# A minibinder against flagellar FliJ

The target is the flagellar FliJ protein of a Rhodospirillaceae bacterium.

Target sequence: MKSLATLIKLQKSKVDEQRVLLTKLQKQLVDIETQIQTLMDEQLQQRELLVKEPTMALTYDSYLKECLKRMDALEKRKKTVIYAVGIARDKLGELFEEQKRYELAEQNRIEEEEAEEQRRETHTLDEVGSVGFIRSRKRK

Starting binder sequence: EREEEREERRALRRRLRRILIRIVANMDDDEDKELFKILMQVLMQAMEDVDDHGGPSPSTRKNLKEAFPLFLELAEEFDKDEELIEELEELI

Folding the sequences together gives this model.
């Protein structure tokens, strides 16, 4: 039988693992957004070079087709990662709420144990006094 | 609910877990592994919903439908595993 303290430790590990996964997915998204911006900047630069170097027209059509293909792939990956971030975030919230429930249950158990210990202490003190008084009277 | 049906669902869940773990172990790209872990979470939630409520919740169904194309994109090597594909389609 697993103790509640063990369950809390396991749940905290799950929350931490999910937090790391969310952070890594968020980094993927930032990296994709950076790649998209870089590709857009490259396209603008190549357009400016085409104006200055007319011989680049020989390869520009092929370059543009490849850039559009790369941009399409990046946009598709971005949508996938956005979706994954949303799911990861929702799961993290669920795991954290479960952790809070376990922690509250443990706190309630501790408070009940403290109240029970206080009652036993009071009862023991009352019994000692009563026993002593009764014995004293019987000796006569 | 009949004990035979419960055992069948447990067996399916164990089989899916084993298949998904093997898939992640064979991936080389760390970023794809991260995305596939999200797919695993959605699939495991769907199996849990079947155990608890008799079927995936509306939000879990939405997540499954949105995740399925991602799964196919990430799992090109799984085109050869018809059993896996059929099992995933049954959940959807």
């Amino acid at each position: 039988m697993k103790s509640l303290a063990t369950l809390i430790k396991l749940q905290k590990s799950k929350v931490d693992e999910q937090r790391v996964l969310l952070t890594k997915l968020q980094k993927q998204l930032v990296d994709i957004e950076t790649q998209i911006q870089t590709l857009m900047d490259e396209q603008l630069q190549q357009r400016e070079l085409l104006v200055k170097e007319p011989t680049m027209a020989l390869t520009y059509d092929s370059y543009l087709k490849e850039c559009l293909k790369r941009m399409d792939a990046l946009e598709k990956r971005k949508k996938t990662v956005i979706y994954a971030v949303g799911i990861a975030r929702d799961k993290l919230g669920e795991l954290f709420e479960e952790q809070k429930r376990y922690e509250l249950a443990e706190q309630n158990r501790i408070e009940e144990e403290e109240a029970e210990e206080q009652r036993r202490e009071t009862h023991t003190l009352d019994e000692v006094g009563s026993v002593g008084f009764i014995r004293s009277r019987k000796r006569k | 609910e009949r004990e035979e049906e419960r055992e069948e669902r447990r067996a399916l869940r164990r089989r899916l877990r084993r298949i998904l773990i093997r898939i992640v172990a064979n991936m080389d790209d760390d970023e794809d592994k991260e995305l596939f872990k999200i797919l695993m979470q959605v699939l495991m939630q769907a199996m849990e919903d079947v155990d608890d409520h008799g079927g995936p919740s509306p939000s879990t169904r939405k997540n499954l439908k949105e995740a399925f194309p991602l799964f196919l994109e990430l799992a090109e090597e799984f085109d050869k595993d018809e059993e896996l594909i059929e099992e995933l389609e049954e959940l959807i």

All structures and binding changes here are computed from predicted interfaces, not measured.

## The central contacts of binder helices 2 and 3

The first trial makes Ile38Met and Glu66Phe in the starting binder, which serves as the template, the best design so far. Ile38 nestles among target Leu21, Leu25, Ala84, Ile87 and Ala88, while Glu66 lies against target Tyr83. Judged against the template, the pair confers greatly diminished predicted binding. Phe66 still meets Tyr83, but Met38 loses Leu21 and Ala88. Methionine may fill this hydrophobic patch less well, although neither substitution is tested alone.

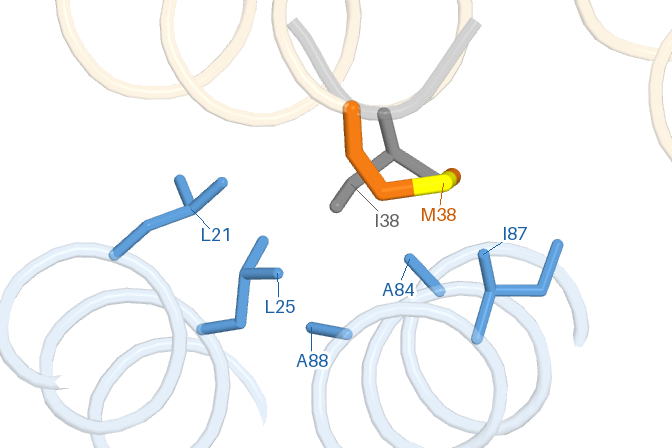
Ile38Met beside target Leu21, Leu25, Ala84, Ile87 and Ala88, with the old side chain gray, the new one orange and target residues blue. Throughout, dashed lines are the polar contacts of just the one model drawn; the text goes by what most predictions agree on, which may be fewer bonds.

Trial 2 combines Glu34Met, Glu66Arg and Leu74His. Glu34 touches target Leu21 and Lys24 and hydrogen-bonds to Gln28, Glu66 meets target Tyr83, and Leu74 grazes target Arg77. This binder is predicted to engage the target far less tightly than the template does. It cannot be placed reliably on the target, so no contact can be blamed.

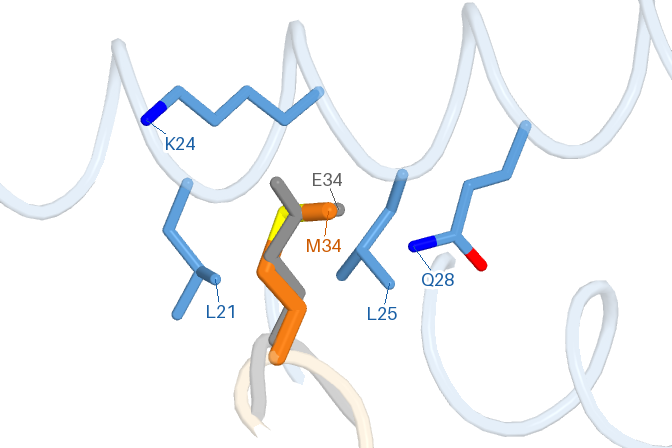
Glu34Met with target Leu21, Lys24, Leu25 and Gln28.

Trial 3 pairs Val42Ala with Glu66Arg, replacing residues that rest on target Ile87 and Tyr83, respectively. The predicted effect on binding, relative to the template, is a large reduction. Both new side chains only brush their partners. Alanine is probably too short to cover Ile87, and arginine may be unwelcome near the target's many basic residues.

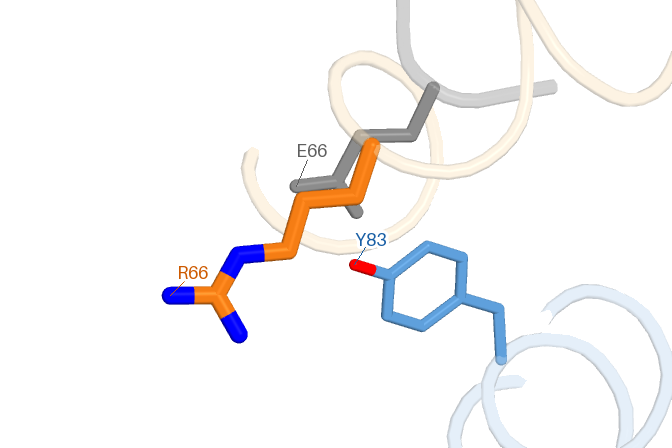
Glu66Arg beside target Tyr83.

Trial 4 introduces Val42Trp, Asn63Tyr and Glu66Met. Val42 contacts target Ile87, Asn63 makes a backbone hydrogen bond with target Tyr83, and Glu66 leans on the same tyrosine. Against the template, the set confers much weaker modelled binding. No dependable binding position emerges. Two new aromatic rings might crowd the interface, but this is conjecture.

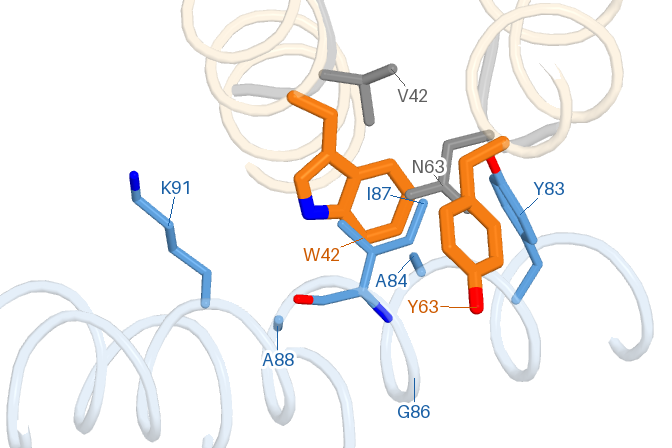
Asn63Tyr and Val42Trp, laid onto the earlier design's pose, near target Tyr83, Ala84, Ile87 and Lys91.

Trial 5 makes Glu8Arg and Glu31Asp. Glu8 has no lasting target contact, while Glu31 touches target Gln28, shares a backbone hydrogen bond with it and lies near the like charge of target Asp31. The variant is expected to engage the target about as tightly as the template does. Arg8 stays clear, and the binder's shorter Asp31 keeps the Gln28 contacts without the close like-charge pairing. That repulsion apparently costs little.

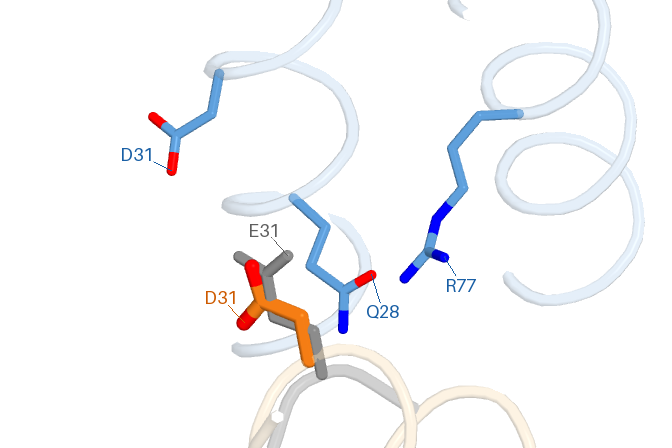
Glu31Asp with target Gln28, Asp31 and Arg77.

Trial 6 brings together Ile38Leu, Glu66Ile and Pro69Arg. Ile38 occupies the patch around target Leu21, Leu25 and Ile87, Glu66 contacts target Tyr83, and Pro69 has no regular partner. What this variant does to predicted binding is improve it, and it becomes the template. The binder shifts, bringing Leu38 against target Lys24 and Gln28. Binder Leu35, Leu39 and Gln41 gain target Gln28, Thr80 and Leu21, respectively, while binder Glu31 lets go. Ile66 offers Tyr83 a nonpolar surface, and Arg69 makes no persistent contact. The new seating may explain the gain, which cannot be assigned to one substitution.

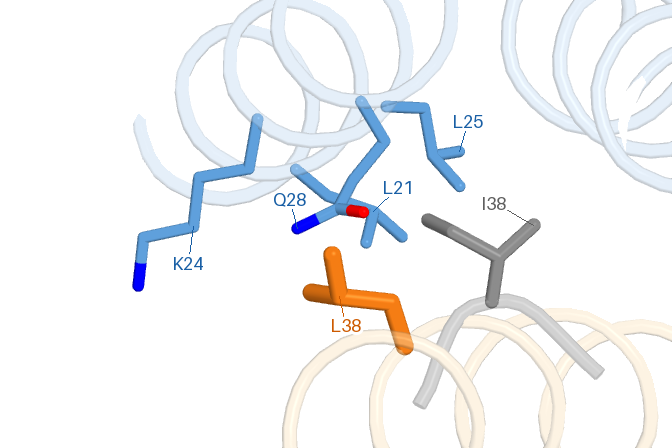
Ile38Leu, with the old binder laid onto the new pose, beside target Leu21, Lys24, Leu25 and Gln28.

## Around target Ile87 and its charged neighbors

Trial 7 tests Glu34Tyr, Val42Met and Glu73Asp. Glu34 now only skims target Gln28, Val42 contacts target Leu21, Ala84 and Ile87, and Glu73 is unengaged. Judged against the template, these confer essentially no change in predicted binding. Tyr34 settles on Gln28 as binder Leu35 loses target Gln28 and Arg77. Met42 keeps Ala84 and Ile87, and Asp73 stays free. Gains and losses may cancel, with methionine an adequate nonpolar stand-in for valine.

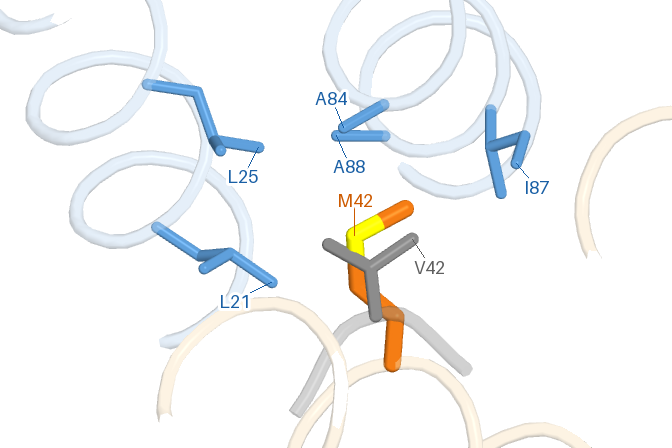
Val42Met among target Leu21, Leu25, Ala84, Ile87 and Ala88.

Trial 8 makes Ala46Leu and Asn63Lys. Ala46 has no consistent partner, and Asn63 just reaches target Ile87. The binder bearing both is predicted to engage the target more tightly than the template does, and replaces it. Leu46 lies against Ile87, Lys63 forms a salt bridge with target Asp90, and binder Leu74 gains target Thr80, though Leu35 leaves target Arg77. Longer side chains plausibly help by burying more nonpolar surface, pairing opposite charges, or both.

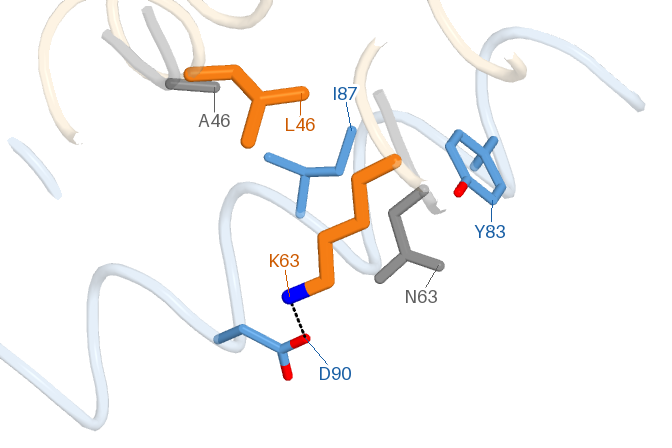
Asn63Lys and Ala46Leu with target Tyr83, Ile87 and Asp90.

Trial 9 introduces Asp49Tyr and Ile66Tyr. Asp49, in a loop, forms a salt bridge with target Lys91 but lies near acidic Glu94, and Ile66 rests on target Tyr83. The computed effect on binding, relative to the template, is essentially nothing. Tyr49 trades both charge interactions for contact with Glu94, Tyr66 keeps Tyr83, and binder Lys63 adds a backbone hydrogen bond to Tyr83. Attraction and repulsion at Asp49 may have roughly balanced, and position 66 evidently accepts a ring in this setting.

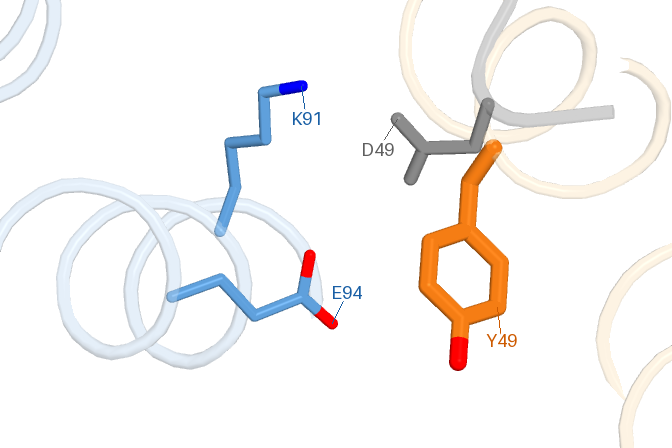
Asp49Tyr with target Lys91 and Glu94.

## The surface from target Arg77 to Tyr83

Trial 10 pairs Leu35His with Phe78Asp. Leu35 lies on target Gln28, and Phe78 on target Arg77. Against the template, the pair confers diminished predicted binding. His35 keeps Gln28 and adds a hydrogen bond to it, but Asp78 finds no partner. Binder Asp32 loses its salt bridge to Arg77 and Leu38 leaves target Leu25, despite new packing by binder Leu39 and Leu74. Two polar replacements may unsettle this end of the interface more than the hydrogen bond repays.

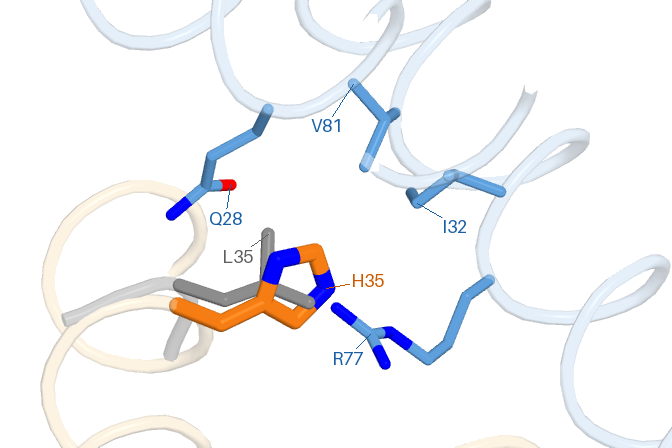
Leu35His with target Gln28, Ile32, Arg77 and Val81.

Trial 11 makes Ala67Pro and Leu70Ile. Ala67 touches target Tyr83, and Leu70 spans target Lys79, Thr80 and Tyr83. This binder is expected to engage the target less tightly than the template does. Pro67 retains Tyr83, but Ile70 loses Lys79, and the salt bridge from binder Lys63 to target Asp90 disappears. Proline may distort helix 3, while isoleucine, branching nearer the backbone, seems to lack leucine's reach.

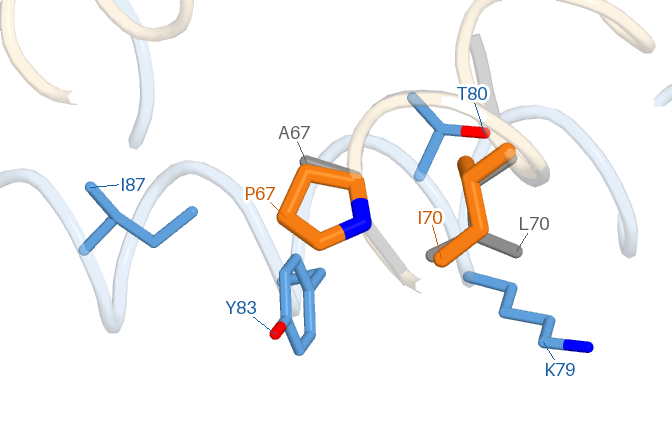
Leu70Ile and Ala67Pro with target Lys79, Thr80, Tyr83 and Ile87.

Trial 12 combines Gln41Glu, Asp49Glu and Arg69Tyr. Gln41 contacts target Leu21, Asp49 pairs with target Lys91 near Glu94, and Arg69 sits near the like charge of target Lys79. Relative to the template, the variant leaves predicted binding about unchanged. Glu41 keeps Leu21, and Glu49 loses the salt bridge while remaining near Glu94. Tyr69 makes no lasting contact, and binder Glu73 gains a salt bridge with target Lys76. These peripheral charge changes may offset one another.

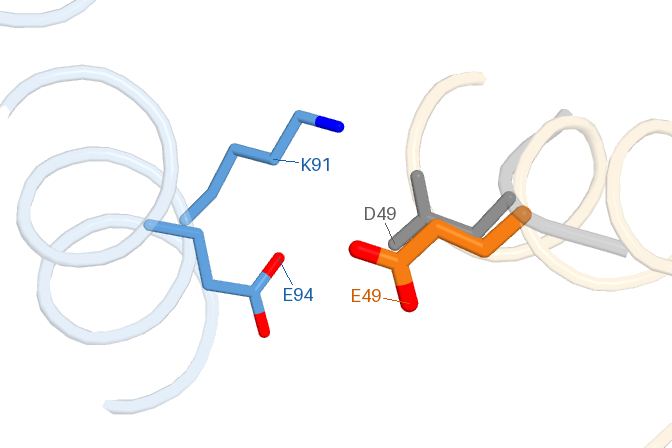
Asp49Glu with target Lys91 and Glu94.

Trial 13 joins Leu70Ile to Glu77Arg. Leu70 covers target Lys79, Thr80 and Tyr83, while Glu77 grazes target Ala73 and Arg77. Judged against the template, the substitutions confer weaker modelled binding. Ile70 again misses Lys79, and the binder's new Arg77 has no stable contact. The repeat points toward leucine's shape mattering, though an added positive charge near a basic surface could contribute.

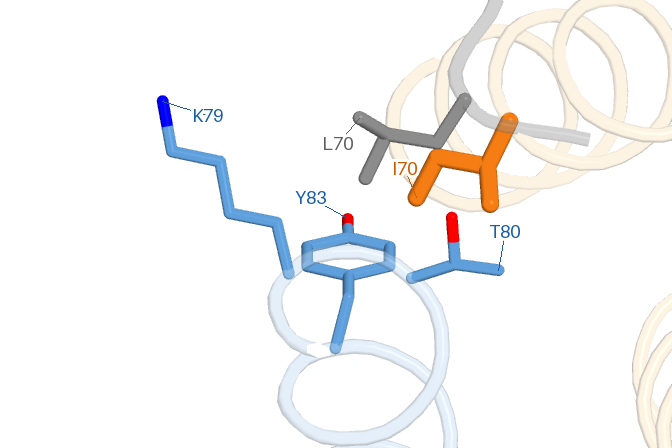
Leu70Ile with target Lys79, Thr80 and Tyr83.

Trial 14 makes Leu70Gly and Leu74Phe. Leu70 has the same partners as before, and Leu74 lies across target Arg77 and Thr80. The variant is predicted to engage the target less tightly than the template does. Gly70 scarcely reaches Thr80, and Phe74 keeps only Arg77. Binder Leu46, Ala67 and Phe78 also lose their packing. Removing the side chain at 70 probably leaves a gap that the neighboring ring cannot fill.

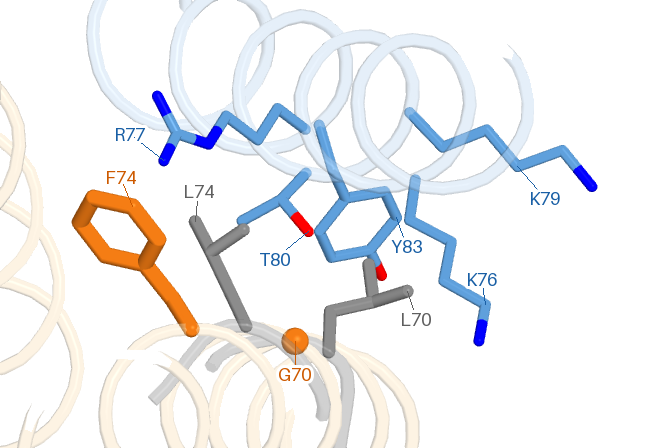
Leu70Gly and Leu74Phe with target Lys76, Arg77, Lys79, Thr80 and Tyr83.

## The rim and the Tyr83 contact

Trial 15 tests Gln45Ser, Lys62Ser and Phe78His. Gln45 hydrogen-bonds to target Gln18, Lys62 brushes target Tyr83, and Phe78 rests on target Arg77. What the variant does to predicted binding, relative to the template, is essentially nothing. Ser45 loses the hydrogen bond, and the new residues only graze target Lys91, Tyr83 and Arg77, respectively. Compensation may come from binder Leu35 meeting target Arg77 and Val81, and binder Glu77 pairing with target Lys76.

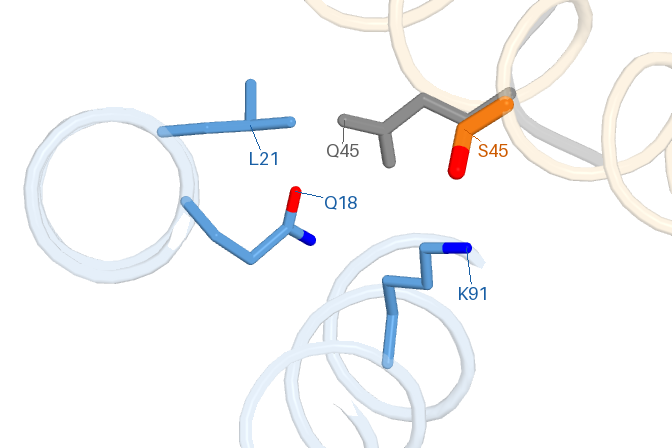
Gln45Ser with target Gln18, Leu21 and Lys91.

Trial 16 introduces Glu34Ala, Asp49Gly and Phe78Tyr. Glu34 skims target Lys24 and Gln28, Asp49 sits by target Lys91 and Glu94, and Phe78 contacts target Arg77. Against the template, these confer no appreciable change in computed binding. Ala34 and Gly49 are out of contact, while Tyr78 hydrogen-bonds to Arg77. Binder Leu35 and Leu74 gain some packing. Positions 34 and 49 seem to contribute little in this pose.

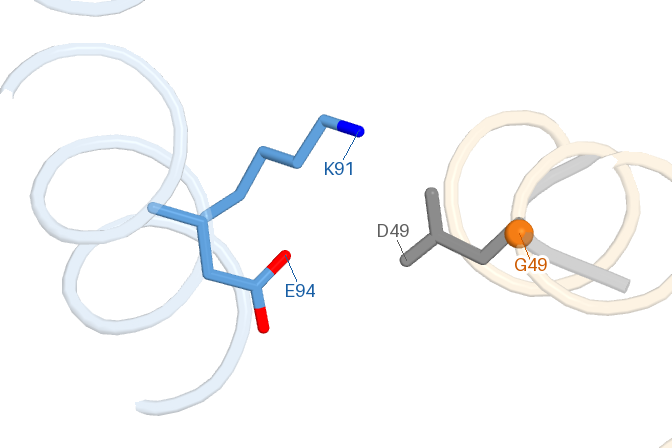
Asp49Gly with target Lys91 and Glu94.

Trial 17 makes His53Ser, Ala67Gly and Glu89Lys. Only Ala67 has a steady partner, target Tyr83. This binder is predicted to engage the target more tightly than the template does, and takes its place. Ser53 and Lys89 stay clear, and Gly67 hardly touches Tyr83. Binder Lys63 exchanges its salt bridge for packing on target Ile87 and a backbone hydrogen bond with Tyr83. Binder Leu74 gains target Lys76, while Phe78 leaves target Arg77. Glycine might let helix 3 settle differently, but the contacts do not clearly explain the gain.

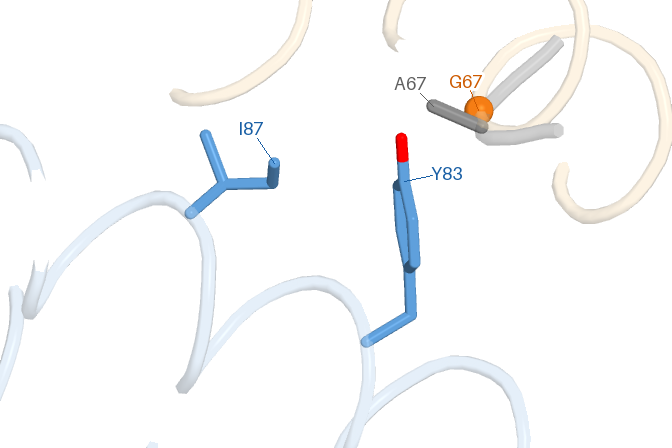
Ala67Gly with target Tyr83 and Ile87.

## The interface as a whole

The best design carries Ile38Leu, Ala46Leu, His53Ser, Asn63Lys, Glu66Ile, Ala67Gly, Pro69Arg and Glu89Lys. Its interface is modelled with confidence, and its predicted binding is far better than the starting binder's.

Final binder sequence: EREEEREERRALRRRLRRILIRIVANMDDDEDKELFKLLMQVLMQLMEDVDDSGGPSPSTRKKLKIGFRLFLELAEEFDKDEELIEELKELI

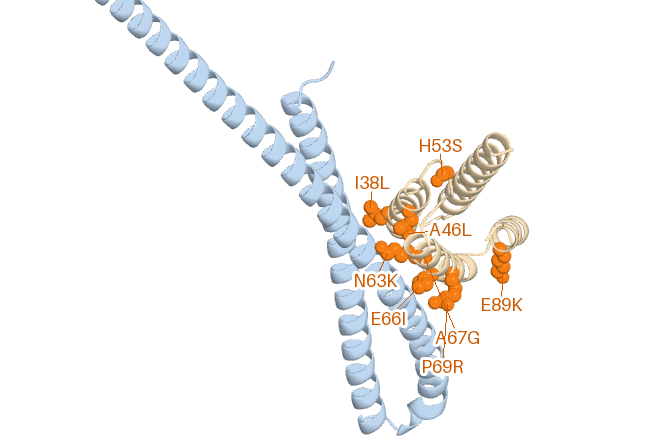
The final complex, with the target pale blue, the binder pale orange and side chains that differ from the start as orange spheres.

The predictions favor aliphatic side chains along binder helices 2 and 3. On helix 2, Leu35 meets target Gln28 and Arg77, Leu38 covers target Leu21, Lys24, Leu25 and Gln28, and Leu39 meets target Thr80. Val42 and Leu46 gather around target Ile87, with methionine tolerated at 42. On helix 3, Ile66 rests on target Tyr83, where tyrosine also serves, while Leu70 and Leu74 cover the target surface from Lys76 to Tyr83.

Lysine is favored at binder position 63, even without its salt bridge, and a small residue at 67. Binder Asp32 and Glu77 supply acidic partners for target Arg77 and Lys76. Binder positions 34, 45 and 49 appear permissive in the shifted pose.

The predictions disfavor methionine at binder position 38, alanine or tryptophan at 42, arginine at 66, proline at 67, isoleucine or glycine at 70, histidine or phenylalanine at 74, and His35 combined with Asp78. Because every substitution is tried alongside others, these preferences remain inferences from combinations.